# A nanobody against a Trp-rich protein of the Pseudomonadaceae

The surface this nanobody covers is assembled from strands, a short helical stretch and the neighboring loops. Acidic side chains line one part of it, while another presents tryptophan rings. It belongs to a Trp-rich protein of the TIGR02450 family, from the Pseudomonadaceae.

Target sequence: MKQRQINPHKLLLSKWTAVQPRERQKHFIVTRVHTPEVETDPISQIDLQAVLTRRTWTLDWHELQDAECWLQGWQ

Starting nanobody: EVQLVESGGGLVQPGGSLRLSCAASGFTSGGNSISWVRQAPGKGLEWIGRIYVGGYAIYNPSLKSLVTISRDNSKNTLYLQMNSLRAEDTATYYCAKARGPTLSVYSNPYELDYWGQGTTVTVSS

This is the structural model for those sequences.
């Protein structure tokens, strides 16, 4: 079993590639790591921006652990 | 090829509990995020939650008190534990997976690419 190691405190400005791009959005960058409303809660949400379209999505950073969906870096 | 097979559905009385299973296979890596979704008769798809590779799960806030999602990676199996079931929980329950980015925290189920056949839960006296 192979698992991707992600430190959510180091995600800001990290680069990602969608394995199967949708609407021609392949290369992404993390533009925000959200501070939890309760200070002691773990980091959950990030903003991920498609480089080409500049569209931004808010999603749980655990999504990036799924290698069927995401590759690390711009590939 | 990714394959998802749900099981464990059946008839249950109101207030009862039921655990559904999703046998998952065909993944090229050991870590995959998978959603549970349901469809009540005559209704649209309702996303229940998603579980990630390490066992962390997120839930539809309206269902969070009723369900628990878990996984057993040694068996490549996901579970949906449902408690305090009501007639409105009658539905076909699916596990499903996307191959690309989802556009929201609580997932649009119409973005999911791979689906199981579903297992039917009926909550009735």
């Amino acid at each position: 079993m192979k698992q991707r190691q992600i430190n959510p405190h180091k995600l800001l400005l990290s680069k990602w590639t969608a394995v199967q791009p949708r609407e021609r959005q392949k290369h992404f960058i993390v533009t925000r790591v959200h501070t939890p409303e309760v200070e002691t809660d773990p980091i959950s949400q990030i903003d991920l921006q498609a480089v080409l379209t500049r569209r931004t999505w808010t999603l749980d950073w655990h999504e990036l652990q799924d290698a069927e969906c995401w590759l690390q870096g711009w590939q | 090829e990714v394959q998802l097979v749900e099981s464990g559905g059946g008839l249950v009385q109101p207030g009862g509990s039921l655990r559904l299973s999703c046998a998952a296979s065909g993944f090229t890596s050991g870590g995959n995020s998978i959603s549970w979704v349901r469809q009540a008769p005559g209704k649209g798809l309702e996303w229940i939650g998603r579980i990630y590779v390490g066992g962390y799960a997120i839930y539809n806030p309206s269902l969070k008190s009723l369900v628990t999602i878990s996984r057993d990676n040694s068996k490549n199996t996901l579970y949906l534990q449902m408690n305090s079931l009501r007639a409105e929980d009658t539905a076909t329950y699916y596990c499903a997976k996307a191959r690309g980015p989802t556009l929201s925290v609580y997932s649009n189920p119409y973005e999911l690419d791979y689906w199981g056949q579903g297992t039917t839960v009926t909550v009735s006296s």

The acidic region comprises the target's Asp60, Glu63, Asp66 and Glu68, and the tryptophans are its Trp57 and Trp70. The binder meets this surface with its three binding loops, CDR1, CDR2 and CDR3. Residues are numbered sequentially along each chain, without an antibody numbering scheme, and every swap is made in the binder, on the running best. All structures are computed, and so is each verdict on whether a swap strengthens, weakens or maintains binding.

## 1. T102V/V105L

In the starting CDR3, Thr102 only grazes the target's Trp57, Leu59 and Glu63, while Val105 rests on its Gln45 and Thr58. It seems from the modelling that T102V/V105L is favorable to binding, and the variant becomes the running best.

Val102 lies against target Glu63 and forms a backbone hydrogen bond to it. Leu105 spans target Gln45 and Asp60, and its main chain bonds to that of Thr58. Closer seating of the loop may explain the gain, though neither swap is tested alone.

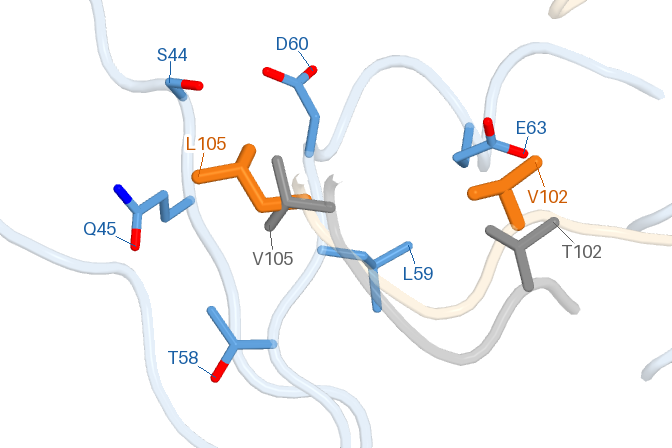
V105L and T102V, with old side chains gray and new ones orange, beside target Gln45, Thr58, Asp60 and Glu63 in blue. These views use one predicted model apiece and draw its polar contacts as dashes; the discussion ignores those that don't recur across predictions.

## 2. Y52H/V102F

Tyr52 of CDR2 lies against target His62 and Glu63, and both it and binder Val102 hydrogen-bond to that glutamate. The Y52H/V102F variant's predicted binding falls far short of the running best.

No reliable bound arrangement emerges. A shorter ring at 52 and a bulkier group at 102 may together spoil the fit around target Glu63.

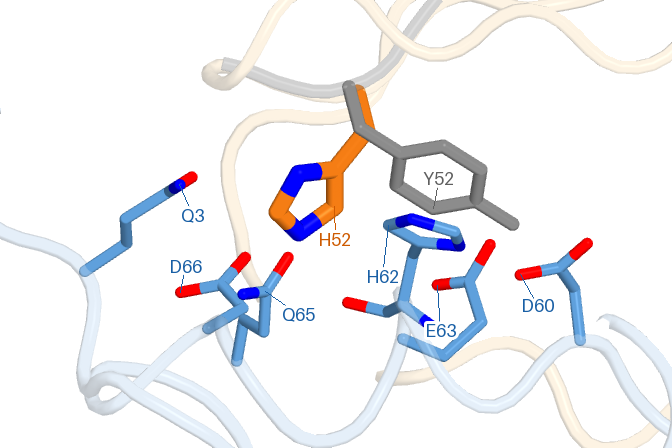
Y52H near target Asp60, His62 and Glu63.

## 3. T28R/L103F

Thr28 of CDR1 brushes target Glu68, and Leu103 of CDR3 sits against target Trp57 and Trp70. If the binder is given T28R/L103F, it is expected to bind about as well, and the swaps are not kept.

Arg28 forms a salt bridge with target Glu68, and Phe103 reaches target Phe28 as well as both tryptophans. However, the binder shifts and its Val102 loses the bond to target Glu63, so gains and losses may cancel.

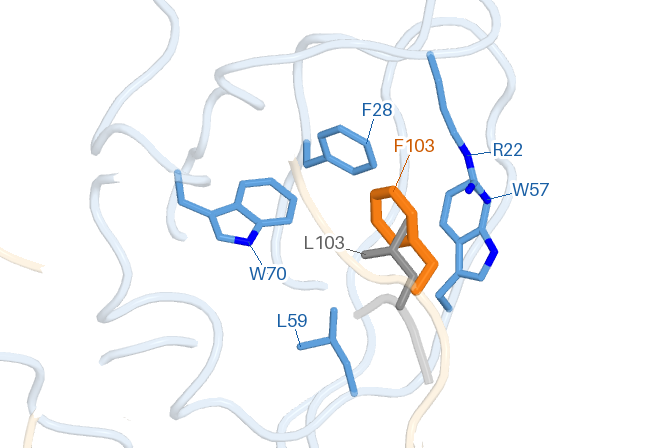
L103F among target Phe28, Trp57 and Trp70.

## 4. G30Q/Y52F/G54K

Gly30 of CDR1 has no lasting contact. In CDR2, Tyr52 hydrogen-bonds to target Glu63 and Gly54 skims target Gln3. The G30Q/Y52F/G54K variant's affinity is estimated to be lower than that of the running best.

Gln30 and Lys54 meet target Met1 and Gln3, respectively. Phe52 preserves the ring contacts but has no hydroxyl to offer the glutamate, a plausible cost that the accompanying swaps leave unproven.

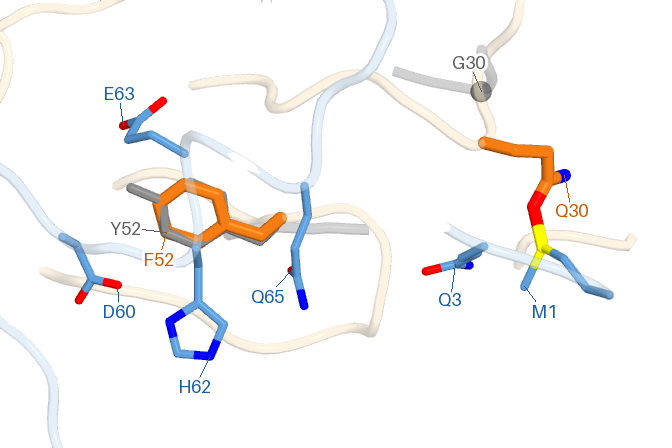
Y52F and G30Q with target Met1, Gln3, His62 and Glu63.

## 5. T28K/Y52H

Binder Thr28 is at the edge of contact with target Glu68, while binder Tyr52 covers target His62 and Glu63. Versus the running best, T28K/Y52H is predicted to bind worse.

Lys28 engages target Glu68, and His52 hydrogen-bonds to both target Glu63 and the His62 backbone. Binder Tyr56 and Val102, however, lose their bonds to target Ser44 and Glu63. Hydrogen bonding at 52 thus appears insufficient, and tyrosine's reach may also matter.

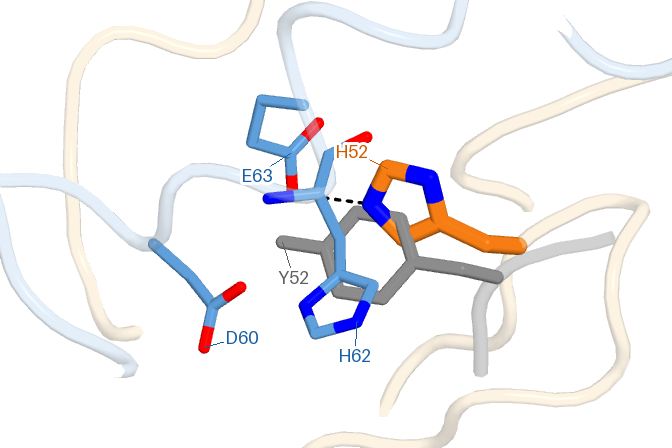
Y52H against target Asp60, His62 and Glu63.

## 6. G54L/Y56I

In CDR2, Gly54 scarcely meets target Gln3, whereas Tyr56 lies over target Asp60 and His62 and hydrogen-bonds to Ser44 and Asp60. It seems from the computation that G54L/Y56I, placed in the running best, is highly unfavorable to binding.

The binder cannot be positioned with confidence. Isoleucine supplies neither a flat ring nor a hydroxyl, which may be the cause, although leucine could also strain the loop where glycine allows it to bend.

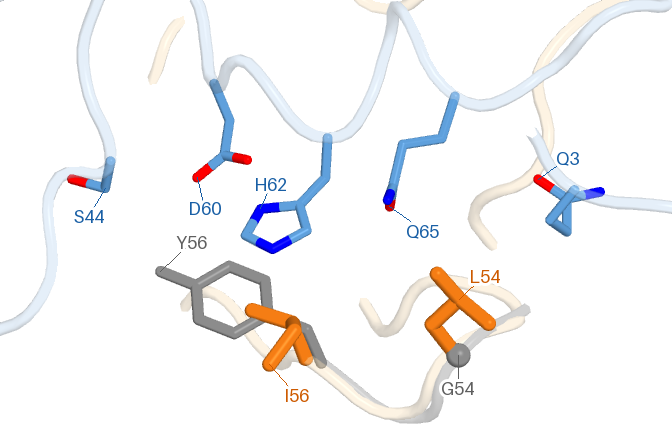
Y56I and G54L near target Gln3, Ser44, Asp60 and His62.

## 7. S33L/L105V

Ser33 of CDR1 lightly touches target Glu63, and Leu105 of CDR3 engages target Gln45, Thr58 and Asp60. In predicted binding, the S33L/L105V variant greatly underperforms the running best.

No dependable complex is obtained. Since the starting design does dock with Val105, suspicion falls more on Leu33, which may be too bulky and nonpolar for its acidic surroundings.

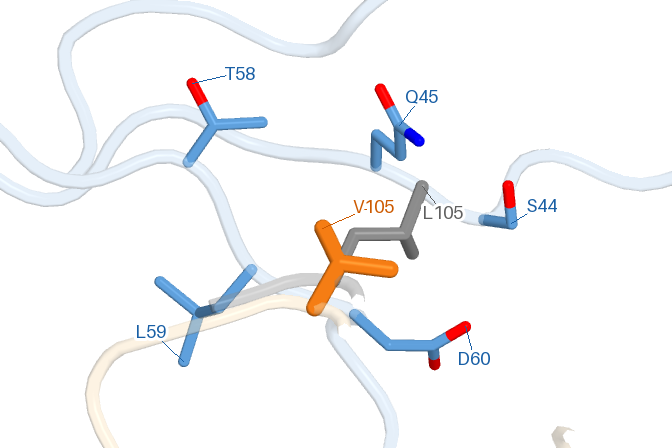
L105V beside target Gln45, Thr58 and Asp60.

## 8. Y52R/Y56N/L103N

Binder Tyr52 and Tyr56 together cover target Asp60, His62 and Glu63, and binder Leu103 contacts the tryptophan pair. Given Y52R/Y56N/L103N, the binder is expected to bind much worse.

Its placement is too uncertain to assign contacts. Trading rings and a hydrophobic side chain for polar groups probably removes packing from both parts of the site, and arginine's positive charge does not appear to compensate.

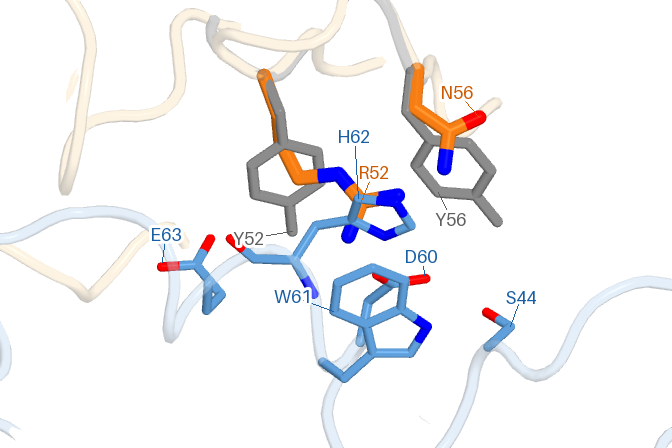
Y52R and Y56N, laid onto the earlier design's pose, near target Asp60, His62 and Glu63.

## 9. N32D/K97Y

Asn32 of CDR1 rests on target Asp66, while Lys97 of CDR3 has no persistent partner. The N32D/K97Y variant's affinity is estimated to fall below that of the running best.

Asp32 places a negative charge beside target Asp66 and Glu68, making repulsion the likely explanation. Tyr97 finds no steady contact, and binder Val102 loses its hold on target Glu63.

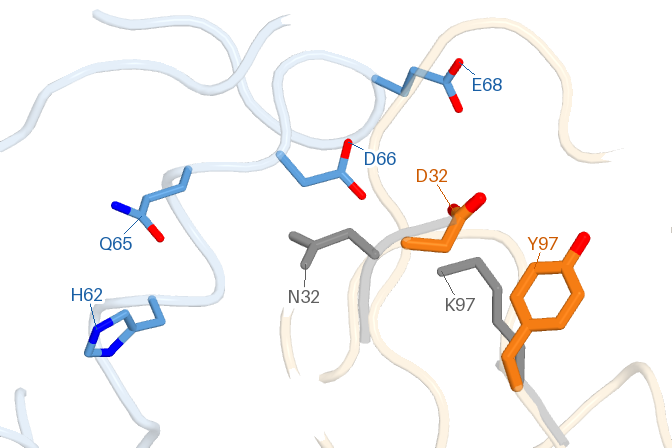
N32D and K97Y with target Asp66 and Glu68.

## 10. T28A/I58L/L105N

Binder Thr28 grazes target Glu68, Ile58 of CDR2 leans on target Asp60, and binder Leu105 lies along target Gln45, Thr58 and Asp60. Versus the running best, T28A/I58L/L105N is computed to bind about equally well, and it is not carried forward.

Leu58 keeps the contact with target Asp60, but Asn105 disengages. New bonds may offset that loss: Ala28 links through backbone to target Glu68, and binder Ser33 and Lys97 both engage target Asp66.

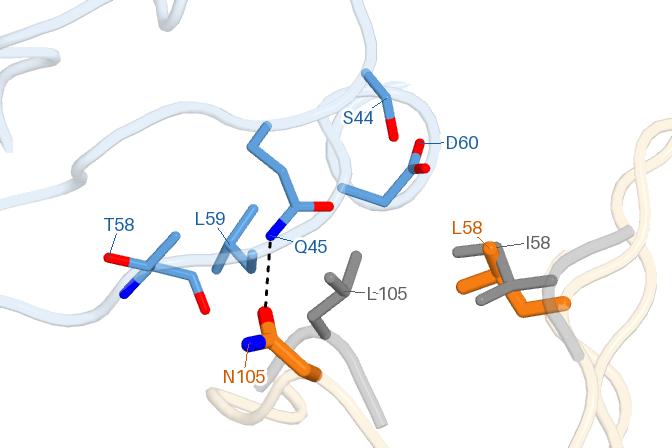
L105N and I58L near target Gln45, Thr58 and Asp60.

## 11. N32H/A57I/Y110G

Binder Asn32 contacts target Asp66, whereas Ala57 of CDR2 and Tyr110 of CDR3 make no sustained contact. It seems from the modelling that N32H/A57I/Y110G is largely inconsequential for binding, so the running best stands.

His32 hydrogen-bonds to target Asp66 and lies against Glu68. Ile57 stays unengaged, and Gly110 just reaches target Arg22. The binder also shifts, giving up contacts with target Met1 and Cys69, which may balance any benefit.

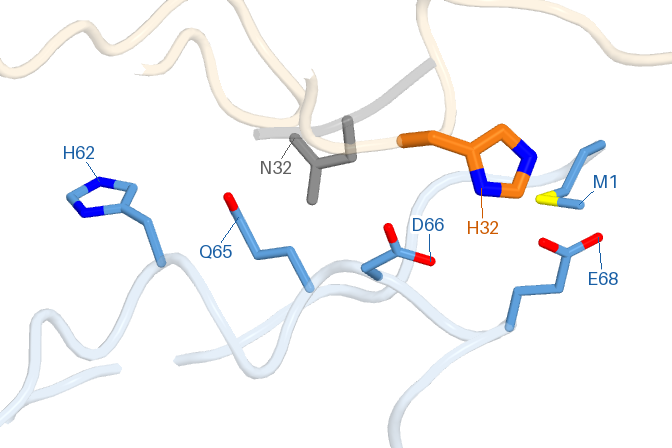
N32H beside target Gln65, Asp66 and Glu68.

## 12. G31K/N32H

Within CDR1, Gly31 has no regular partner and Asn32 sits on target Asp66. The G31K/N32H variant's predicted binding outperforms the running best, and both swaps are carried forward.

His32 hydrogen-bonds to target Asp66 and presses against both it and Glu68, although binder Tyr56 loses its hydrogen bonds. Lys31 hardly touches Asp66, but its charge may attract the acidic region from a distance. Because His32 also occurs in variant 11, its value seems to depend on the accompanying swaps.

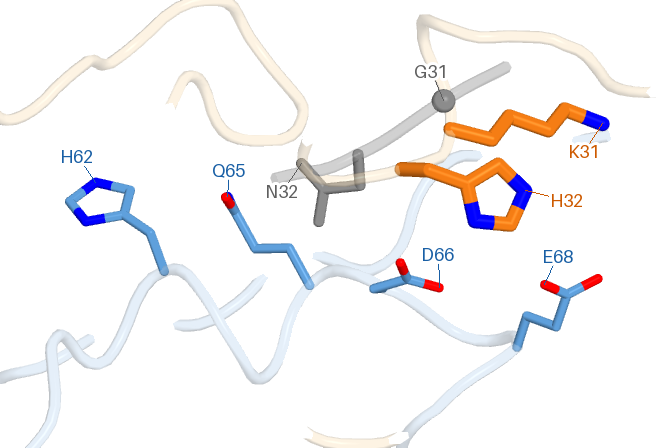
N32H and G31K near target Asp66 and Glu68.

## 13. I58L/S107G/E111Y

Binder Ile58 now only brushes target Asp60. In CDR3, Ser107 has no stable contact and Glu111 skims target Arg22. If the binder is given I58L/S107G/E111Y, it is expected to bind better, and this variant becomes the running best.

Tyr111 settles against target Arg22, while Leu58 remains marginal and Gly107 unengaged. Binder Tyr56 regains its bond to target Asp60, and binder Arg99 meets target Gln20. Aromatic rings pair well with arginine's flat, charged end, so Tyr111 is a plausible contributor, though its share cannot be separated.

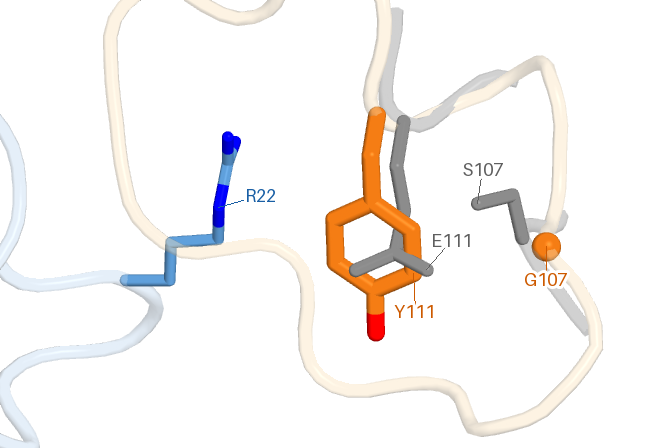
E111Y and S107G with target Arg22.

## 14. L103Q/L105P

Binder Leu103 nestles among target Phe28, Trp57 and Trp70. Binder Leu105 covers target Gln45 and Thr58 through Asp60, with a main-chain bond to Thr58. The L103Q/L105P variant's affinity is estimated to be far lower than that of the running best.

Both new residues make only glancing contact. Polar glutamine probably suits the aromatic patch poorly, and proline has no backbone NH to donate. Binder Ser104 takes over the bond to target Thr58, apparently without making up for the lost packing.

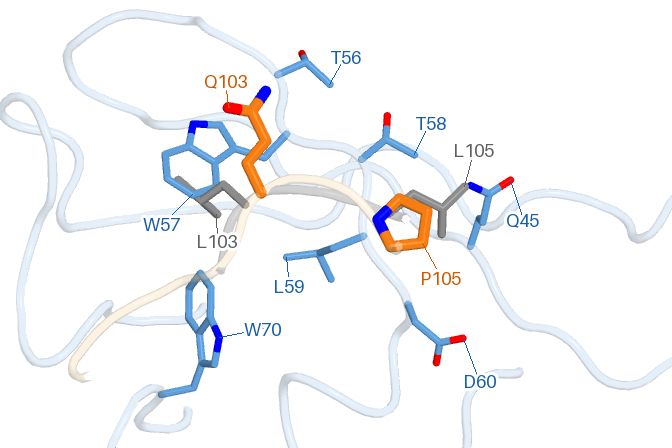
L105P and L103Q near target Gln45, Trp57, Thr58 and Trp70.

## 15. Y52K/G54R/R99D

Binder Tyr52 spans target Asp60, His62 and Glu63, binder Gly54 grazes target Gln3, and Arg99 of CDR3 rests on target Gln20. Versus the running best, Y52K/G54R/R99D is predicted to bind far worse.

No trustworthy binding geometry results. As in variant 8, a flexible cation seems a poor substitute for the ring at 52, though either other swap could contribute.

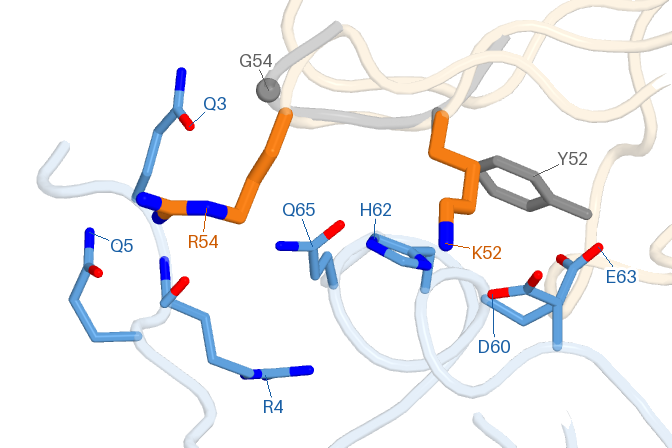
Y52K and G54R, laid onto the earlier design's pose, near target Gln3, Asp60, His62 and Glu63.

## 16. L58Y/R99A/V102P

Binder Arg99 lies against target Gln20. Binder Leu58 only brushes target Ser44 and Asp60, as binder Val102 does target Leu59 and Glu63. It seems from the computation that L58Y/R99A/V102P is strongly unfavorable to binding.

The new residues make little or no contact. Binder Pro101 loses its backbone bond to target Arg22, and binder Leu105 loses its bond to target Thr58 and its contact with Gln45. These wider losses suggest a reshaped CDR3, perhaps through proline's restricted backbone.

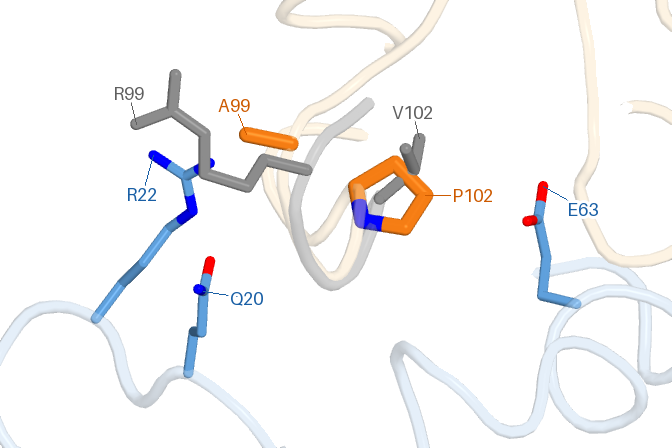
R99A and V102P with target Gln20, Arg22 and Glu63.

## 17. G30K/K31L/Y56F

Binder Gly30 skims target Gln3, and binder Lys31 skims target Met1 and Asp66. Binder Tyr56 covers target Asp60 and His62, hydrogen-bonding to the aspartate. In modelled binding, the G30K/K31L/Y56F variant underperforms the running best by a wide margin.

Phe56 retains only target His62, Lys30 scarcely reaches target Met1, and Leu31 has no steady partner. Binder His32 also loses its bond to target Asp66. The missing hydroxyl and a disturbed CDR1 may both be responsible.

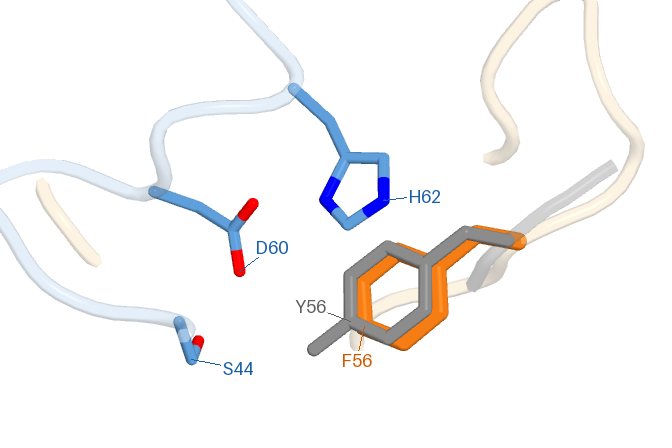
Y56F beside target Ser44, Asp60 and His62.

## The resulting design

The best design overall is variant 13, which carries G31K/N32H/I58L/T102V/V105L/S107G/E111Y. It is predicted to bind far better than the starting nanobody, and its interface is modelled with moderate confidence.

Final sequence: EVQLVESGGGLVQPGGSLRLSCAASGFTSGKHSISWVRQAPGKGLEWIGRIYVGGYALYNPSLKSLVTISRDNSKNTLYLQMNSLRAEDTATYYCAKARGPVLSLYGNPYYLDYWGQGTTVTVSS

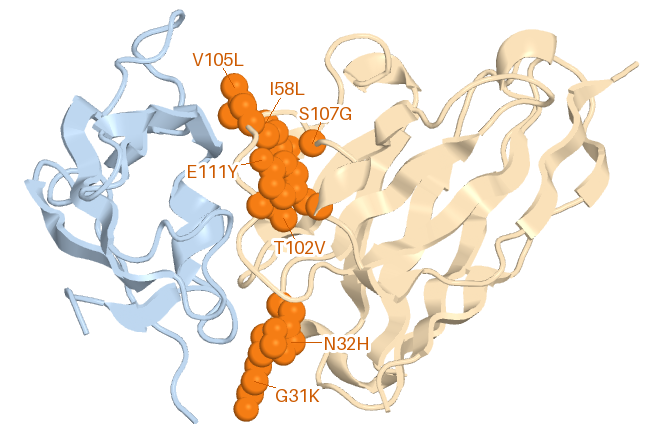
The whole final complex, with the target pale blue, the binder pale orange and side chains that differ from the start as orange spheres.

## What this target wants from a binder

Every variant combines swaps, so preferences at single positions are inferences. Over target Asp60, His62 and Glu63, the predictions favor tyrosines at binder positions 52 and 56, each supplying a ring for packing and a hydroxyl for a carboxylate. Every variant replacing either is predicted to bind worse. Binder Arg50 and Lys97 add salt bridges to target Glu63 and Glu68. Near target Asp66, the favored CDR1 combines Lys31, a hydrogen-bonding His32 and a small Ser33.

In CDR3, the predictions favor a hydrophobic side chain at 103, leucine or possibly phenylalanine, against target Phe28, Trp57 and Trp70. Binder Arg99 and Pro101 cover target Gln20, and an aromatic residue at 111 appears to suit target Arg22. Leucine at 105 fits the strand around target Thr58, although asparagine is tolerated when other contacts form.

The predictions argue against negative charge at binder position 32, bulk at 33, polar side chains at 103, and proline at 102 or 105. Despite the acidity of this surface, they also disfavor trading the binder's Tyr52 for a positive charge.